Designing a minibinder for ribosomal protein uL11m

The target is large ribosomal subunit protein uL11m from Peronosporaceae: MSVAVKGVVRLRVLAGKASPSPAIGQALGPLGVNMMEFCKAFNDRTSKMVENIPVPVVLTAYTDRTFNFATKTPPASWFLKKAAGISSGSSTPGQAVVGSVSLRQIYEIAKVKQQDEMVDYIDLQSICKTLIGSAKSMGLDVVP

The starting design is a 75-residue minibinder: DYYLSEEDRLILRLAKLDAEDTGKPFDIDMKVRRKDGKILPVRLIGRIIGERENRPLFLIRIFFPDGEVEEEVVQ

A model of the two together, with the target as the first chain:
């Protein structure tokens, strides 16, 4: 007795801060997913996380109006901004848009990013190369 | 007494690495979770005070919103 997939939607939701909104409604409404039920489940799952961390979500809706969702690690840019803020000595590291990140810092971010289900089969060196590219496109100096 | 999310543990590791590379103390804000689930904003000021087993030892001073200060030595 398998249930067919009705659709897949990708969202970014701040940890612990999901609430019904026009954006979530527009994404979930066509799929018949209960918006309040999703928000409660997401907030419960992210309750141990610090608020205001953006969490990528992949939600799969089924034809019987049930749903399943997976949360991913925060975007690489979020971590790279935090690292750049640390190196600049900012009291609010996540707000820095220029600065530097070290290769060792990039390697630690890559280890965390590797936890994502769709990324866990990719070796760390490849993830690091992607992160280096992201850092450079953000204007960050990558130092050894 | 306190729990850090996986994301905040990574941020602390990044700060430690920066201190190792630059020799400068780090000064970061983050939020910690108590056993009762309450989230507290804290300020962490840390510096290298030595080395053990070829790994740096950090002295981390933790500033709580009620004015309490705690110190921990960690690697």
């Amino acid at each position: 007795m398998s249930v067919a997939v009705k659709g897949v939607v990708r969202l970014r939701v701040l940890a612990g801060k999901a609430s019904p909104s026009p954006a979530i409604g527009q994404a979930l409404g066509p799929l018949g997913v209960n918006m309040m039920e999703f928000c409660k489940a997401f907030n419960d799952r992210t309750s141990k996380m610090v608020e205001n961390i953006p969490v990528p979500v992949v939600l799969t809706a089924y034809t019987d109006r049930t749903f399943n969702f997976a949360t991913k690690t925060p975007p690489a840019s979020w971590f790279l901004k935090k690292a750049a803020g640390i190196s600049s000595g900012s009291s609010t590291p996540g707000q820095a848009v220029v600065g530097s990140v070290s290769l060792r810092q990039i390697y630690e971010i890559a280890k965390v990013k590797q936890q994502d289900e769709m990324v866990d089969y990719i070796d760390l060196q490849s993830i690091c190369k992607t992160l280096i590219g992201s850092a450079k496109s953000m204007g960050l100096d990558v130092v050894p | 007494d306190y729990y850090l999310s996986e994301e905040d543990r990574l941020i602390l590791r990044l700060a430690k690495l920066d201190a190792e590379d630059t020799g400068k103390p780090f000064d970061i804000d983050m939020k910690v979770r108590r056993k009762d689930g309450k989230i507290l904003p804290v300020r962490l000021i840390g510096r290298i005070i030595g080395e053990r087993e070829n790994r740096p030892l950090f002295l981390i001073r933790i500033f709580f919103p009620d004015g309490e200060v705690e110190e921990e030595v960690v690697q």

The binder lays its first helix across a helical face of the target. Target residues Phe79, Ala83, Ile86, Ile109 and Val112 offer nonpolar surface, bordered by the charged Lys82, Arg104 and Glu108. Nearby, a binder strand meets the target loop around Lys48 and Val50. Every structure and binding outcome here comes from prediction, and none has been measured. Replacements are always in the binder, and each candidate is built on and compared with the best design so far.

The first candidate has valine in place of Ala15, which rests on target Ile86, and alanine in place of Leu17, which lies against target Arg104 and Gln105. The pair is predicted to be very harmful, and no reliable bound arrangement emerges. Valine may crowd a tight spot while alanine gives up packing, but their effects cannot be separated.

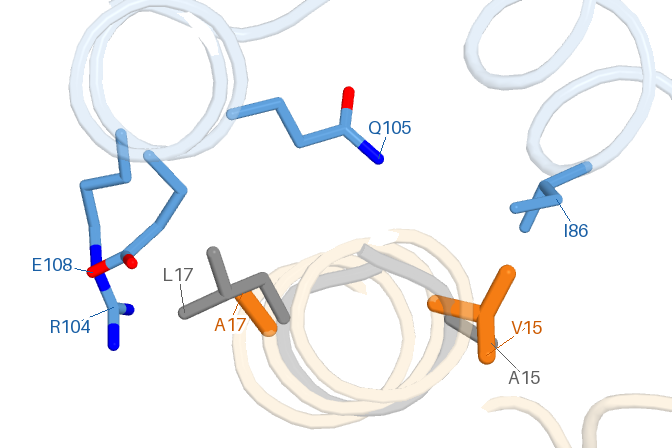
Valine in place of Ala15 and alanine in place of Leu17, near target Ile86, Arg104 and Gln105, with old side chains gray, new ones orange and target residues blue. Here and below, any dashes link polar atoms that lie close in one sampled model; some don't hold up in repeat predictions, and the text doesn't count them.

Next comes aspartate in place of Glu7, which leans on target Ile53 and Pro74. This is predicted to be harmful, leaving the binder's placement uncertain. The charge is unchanged, so the loss may come from shorter reach or from aspartate's poorer fit in a helix.

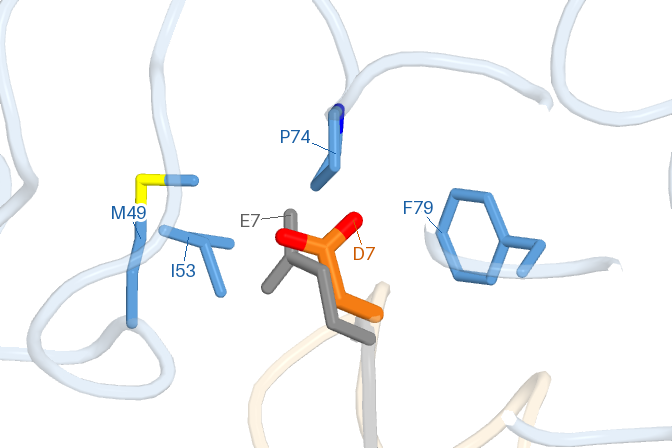
Aspartate in place of Glu7, near target Ile53 and Pro74.

Another candidate puts tryptophan in place of Glu7, beside the same Ile53 and Pro74. It too is predicted to be harmful, with no dependable model of the complex. A rigid double ring may be too bulky where a slender, flexible chain fits.

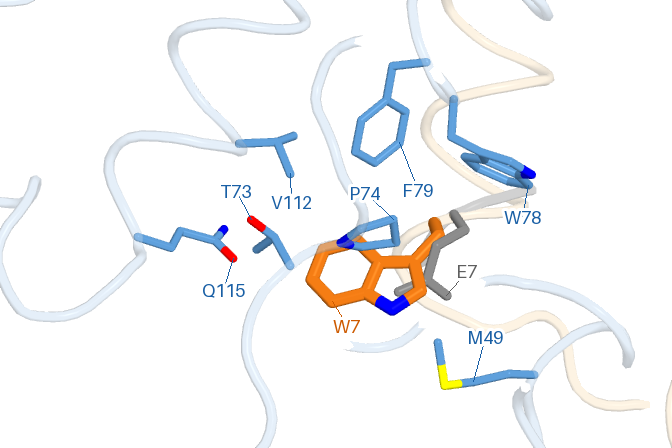
Tryptophan in place of Glu7, near target Pro74, Trp78 and Phe79.

Phenylalanine in place of Leu17 changes the side chain lying on target Arg104 and Gln105. The replacement is predicted to be harmful. The binder adopts a different pose, with the ring against target Leu103, Arg104 and Tyr107, which suggests that the original arrangement accommodates it poorly.

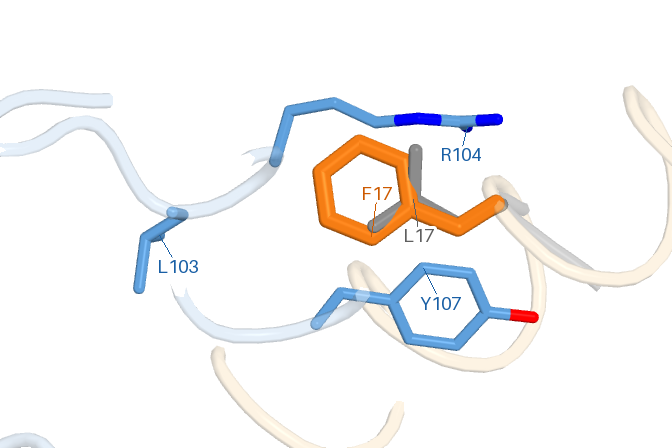
Phenylalanine in place of Leu17, with target Leu103, Arg104 and Tyr107.

Lysine in place of Leu17 comes with histidine in place of Asp21. Both old residues touch target Arg104, the leucine by packing and the aspartate through a salt bridge. Together they are predicted to be very harmful, and the binder finds no convincing position. Adding positive charge and removing negative charge beside an arginine could each be responsible.

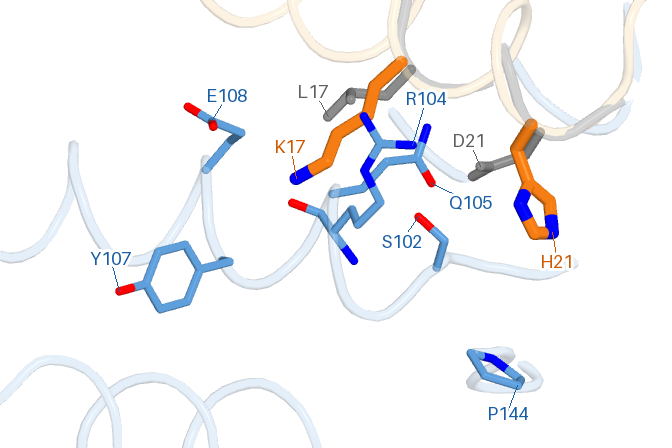
Lysine in place of Leu17 and histidine in place of Asp21, near target Arg104, Gln105 and Glu108.

The next candidate has tryptophan in place of Ile11, which nestles against target Phe79 and Lys82. The effect is predicted to be severely harmful. Without a trustworthy complex the cause is unclear, but there is probably too little room between the helices for so large a ring.

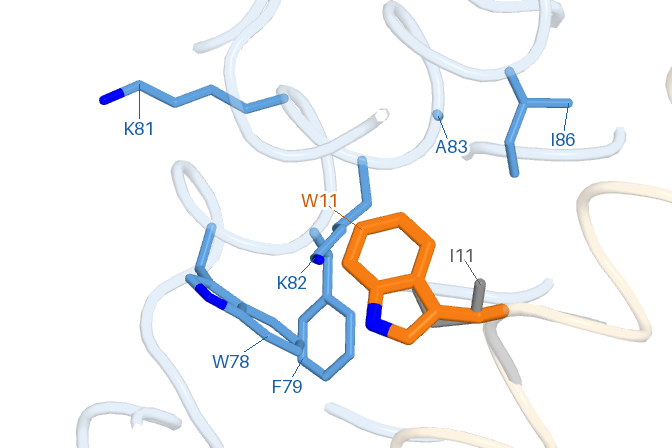
Tryptophan in place of Ile11, near target Trp78, Phe79 and Lys82.

Methionine in place of Asp8 alters a residue that only grazes target Val50. This is predicted to be helpful, and the candidate becomes the best design so far. Methionine settles against Val50, and its long nonpolar chain probably suits that surface better than a short, charged one.

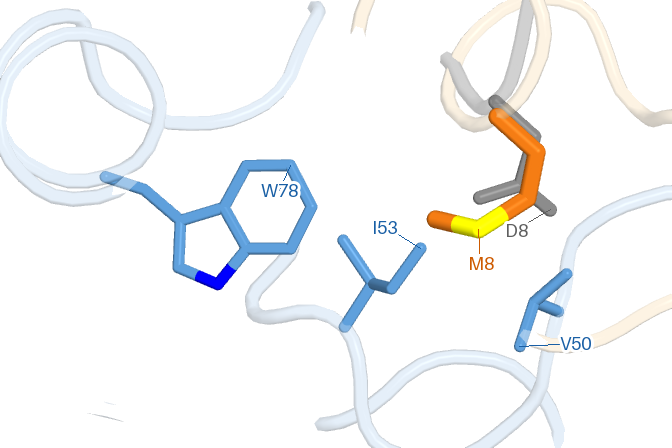
Methionine in place of Asp8, near target Val50, Ile53 and Trp78.

Aspartate in place of Glu6, which hydrogen-bonds to target Gln115, is paired with serine in place of Asp18, which touches target Ile86. The combination is predicted to be harmless, with no real gain, and is not kept. The hydrogen bond disappears and the serine makes only faint contact, while binder Ile11 picks up target Trp78. Either the lost contacts matter little or the new one offsets them.

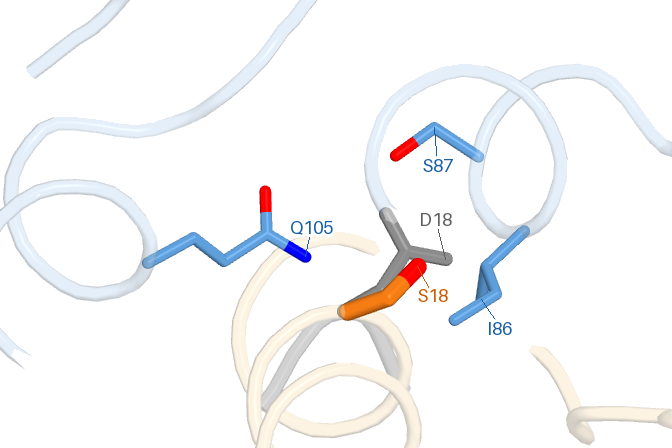
Serine in place of Asp18, near target Ile86, Ser87 and Gln105.

Aspartate in place of Ala15 puts a charge where a methyl group meets target Ile86. On its own, this replacement is predicted to be very harmful, and no credible pose remains. Pressing a carboxylate against a nonpolar side chain likely strips away its water without supplying a partner.

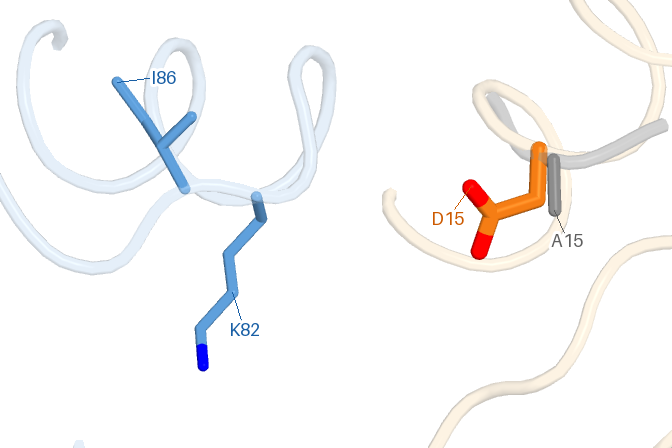
Aspartate in place of Ala15, near target Lys82 and Ile86.

Glutamine in place of Glu6, the partner of target Gln115, comes with glutamate in place of binder Val73, which has no lasting contact with the target. The pair is predicted to be helpful, and both carry forward. Glutamine keeps the hydrogen bond, the new glutamate stays clear of the target, and binder Ile11 gains contact with target Trp78. That contact also appeared in the harmless pair, so the contacts do not explain the gain, and neither replacement can claim it alone.

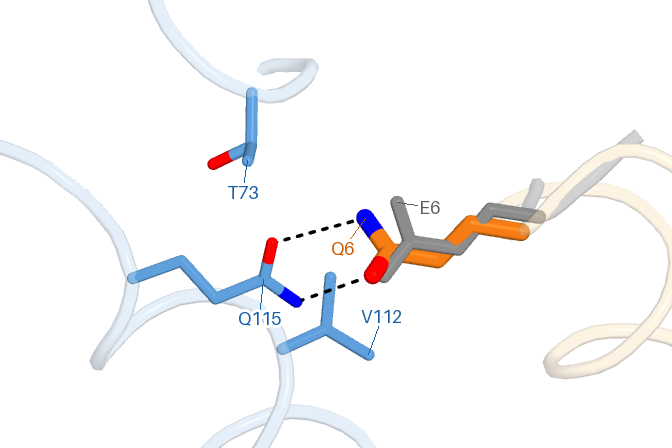
Glutamine in place of Glu6, near target Thr73, Val112 and Gln115.

One candidate combines valine in place of Ser5, which skims target Val50, with phenylalanine in place of Leu14. That leucine sits among target Ala83, Gln105 and Ile109, with a backbone hydrogen bond to Gln105. The result is predicted to be strongly harmful, with no well-defined complex. Crowding at the enclosed leucine site is plausible, though valine may contribute.

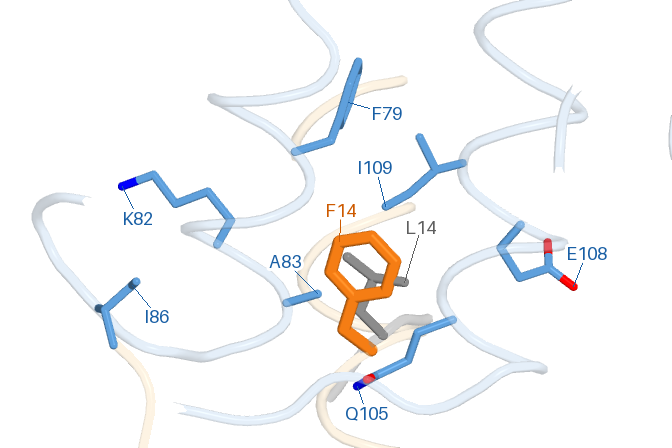
Phenylalanine in place of Leu14, among target Ala83, Gln105 and Ile109.

Alanine in place of Ser5 is a smaller change to the loop residue skimming target Val50. It is predicted to be harmless but no better, so serine stays. Alanine brushes target Lys48 and Val50, and binder Asp18 gains a hydrogen bond to target Ser87. The serine hydroxyl seems to matter little.

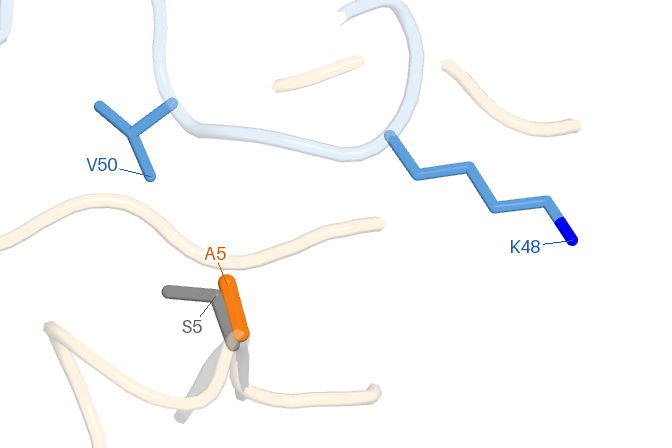
Alanine in place of Ser5, near target Lys48 and Val50.

Phenylalanine in place of Leu10 enlarges a residue surrounded by target Phe79, Glu108, Ile109 and Val112. This is predicted to be very harmful. The ring keeps those neighbors, but binder Gln6 loses target Gln115, Glu7 loses target Pro74, and Leu14 loses target Ile109. New contacts with target Met49 and Ser102 do not compensate. The extra bulk probably nudges the helix out of its seat.

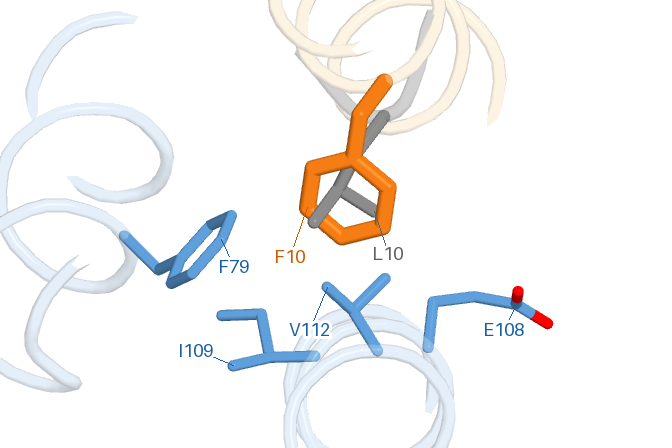
Phenylalanine in place of Leu10, among target Phe79, Glu108, Ile109 and Val112.

Glutamate in place of Leu10 brings a charge into that same largely nonpolar pocket. Here too the replacement is predicted to be very harmful, and the binder's position cannot be modelled reliably. Burying an acid next to target Glu108 would likely add repulsion to the cost of shedding water.

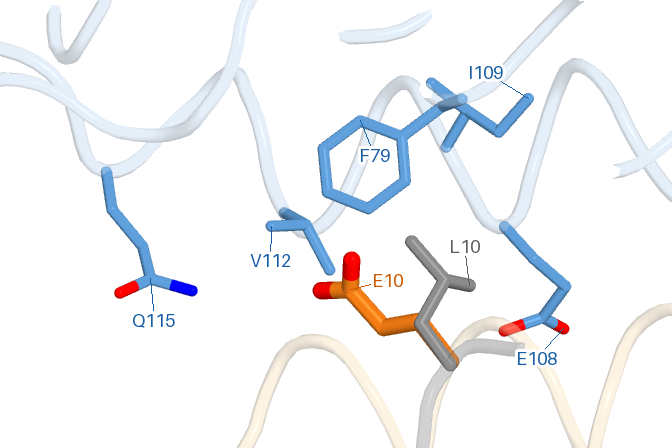
Glutamate in place of Leu10, near target Phe79, Glu108 and Val112.

On the binder's second strand, phenylalanine in place of Ile39 changes a residue that just reaches target Val50. It is predicted to be helpful and joins the best design so far. The ring lies against both Met49 and Val50 of the target, apparently filling space that isoleucine leaves open.

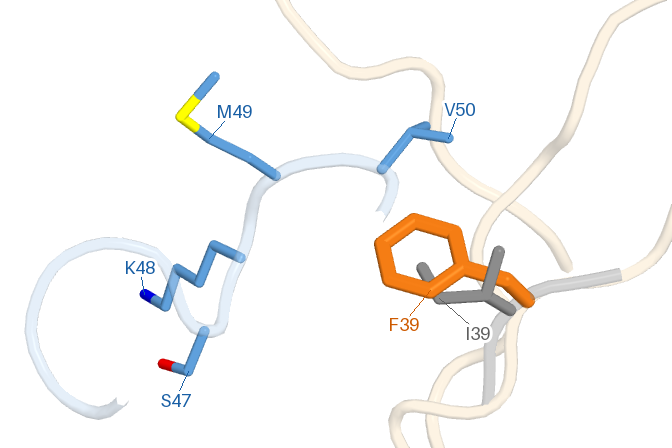
Phenylalanine in place of Ile39, near target Met49 and Val50.

Glutamate in place of Gln6, which hydrogen-bonds to target Gln115, accompanies phenylalanine in place of Leu14, the residue among target Ala83, Gln105 and Ile109. This pairing is predicted to be very harmful. The ring keeps leucine's contacts and adds target Lys82, but the Gln115 bond goes, and binder Glu7, Leu10 and Ala15 lose target Pro74, Ile109 and Ile86, respectively. Since earlier designs tolerate glutamate at position 6, suspicion falls on the ring, although it is never tested alone.

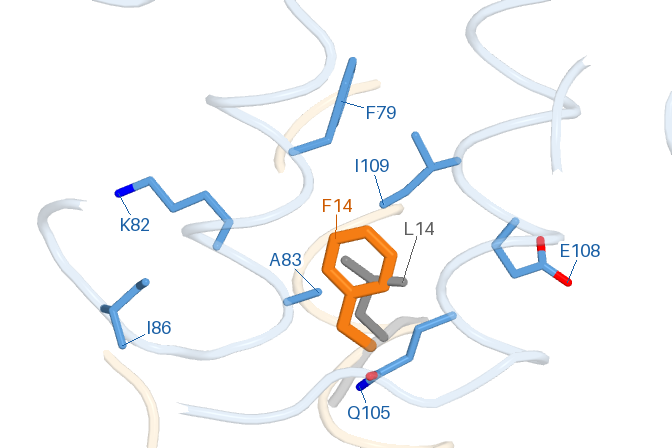
Phenylalanine in place of Leu14, near target Lys82, Ala83, Gln105 and Ile109.

Lysine in place of Gln6, the partner of target Gln115, is combined with methionine in place of Leu10, in the pocket lined by target Phe79, Glu108, Ile109 and Val112. The two are predicted to be harmful. Lysine scarcely reaches Gln115 and methionine misses Ile109, though other binder residues gain contacts with target Trp78, Ser102 and Glu108. Methionine may fill the pocket less well than branched leucine, but lysine could share the blame.

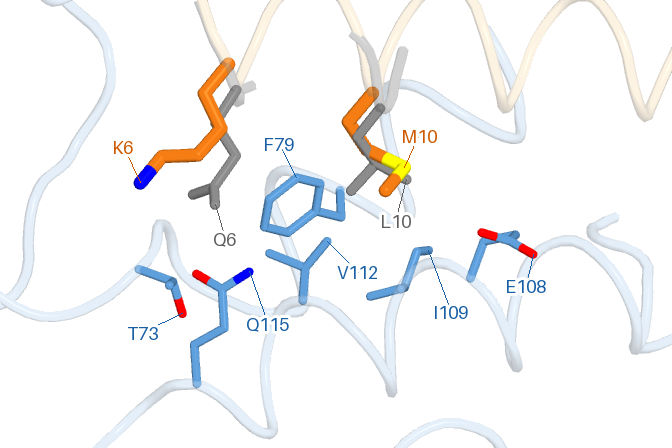
Lysine in place of Gln6 and methionine in place of Leu10, near target Phe79, Ile109, Val112 and Gln115.

The best design overall carries Gln6, Met8, Phe39 and Glu73. It has a confidently modelled interface and is predicted to bind far better than the starting design: DYYLSQEMRLILRLAKLDAEDTGKPFDIDMKVRRKDGKFLPVRLIGRIIGERENRPLFLIRIFFPDGEVEEEEVQ

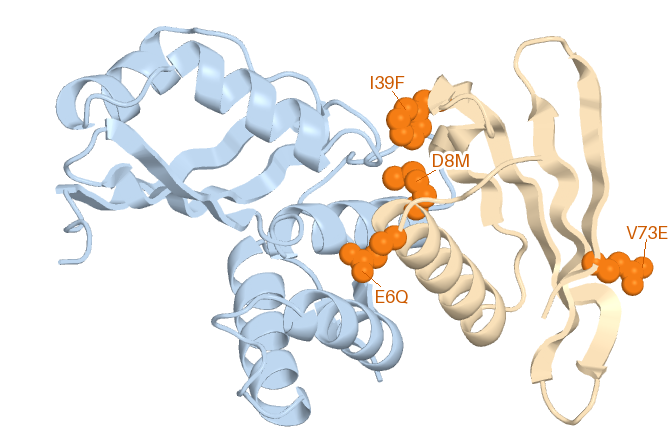
The whole final complex, with the target pale blue, the binder pale orange and the side chains that differ from the start as orange spheres.

Against this target, the predictions favor a helix whose nonpolar face fits closely: binder Leu10 and Leu14 around target Ile109, Ile11 against target Lys82, and a small, uncharged Ala15 against target Ile86. They also favor keeping Glu7 beside target Pro74 and Leu17 beside target Arg104. Salt bridges persist from binder Arg13 to target Glu108 and from binder Glu20 and Asp21 to target Arg104, though none is tested in isolation. Binder positions 5, 6 and 18 appear more forgiving, with glutamine at 6 keeping a hydrogen bond to target Gln115.

The clearest predicted gains come from larger nonpolar side chains at binder positions 8 and 39, which cover the target loop at Met49 and Val50. The predictions argue against aromatic rings at binder positions 7, 10, 11, 17 and probably 14, against shortening Glu7, and against acids at 10 or 15. They favor adding bulk where contact is loose and preserving the shapes that already fit.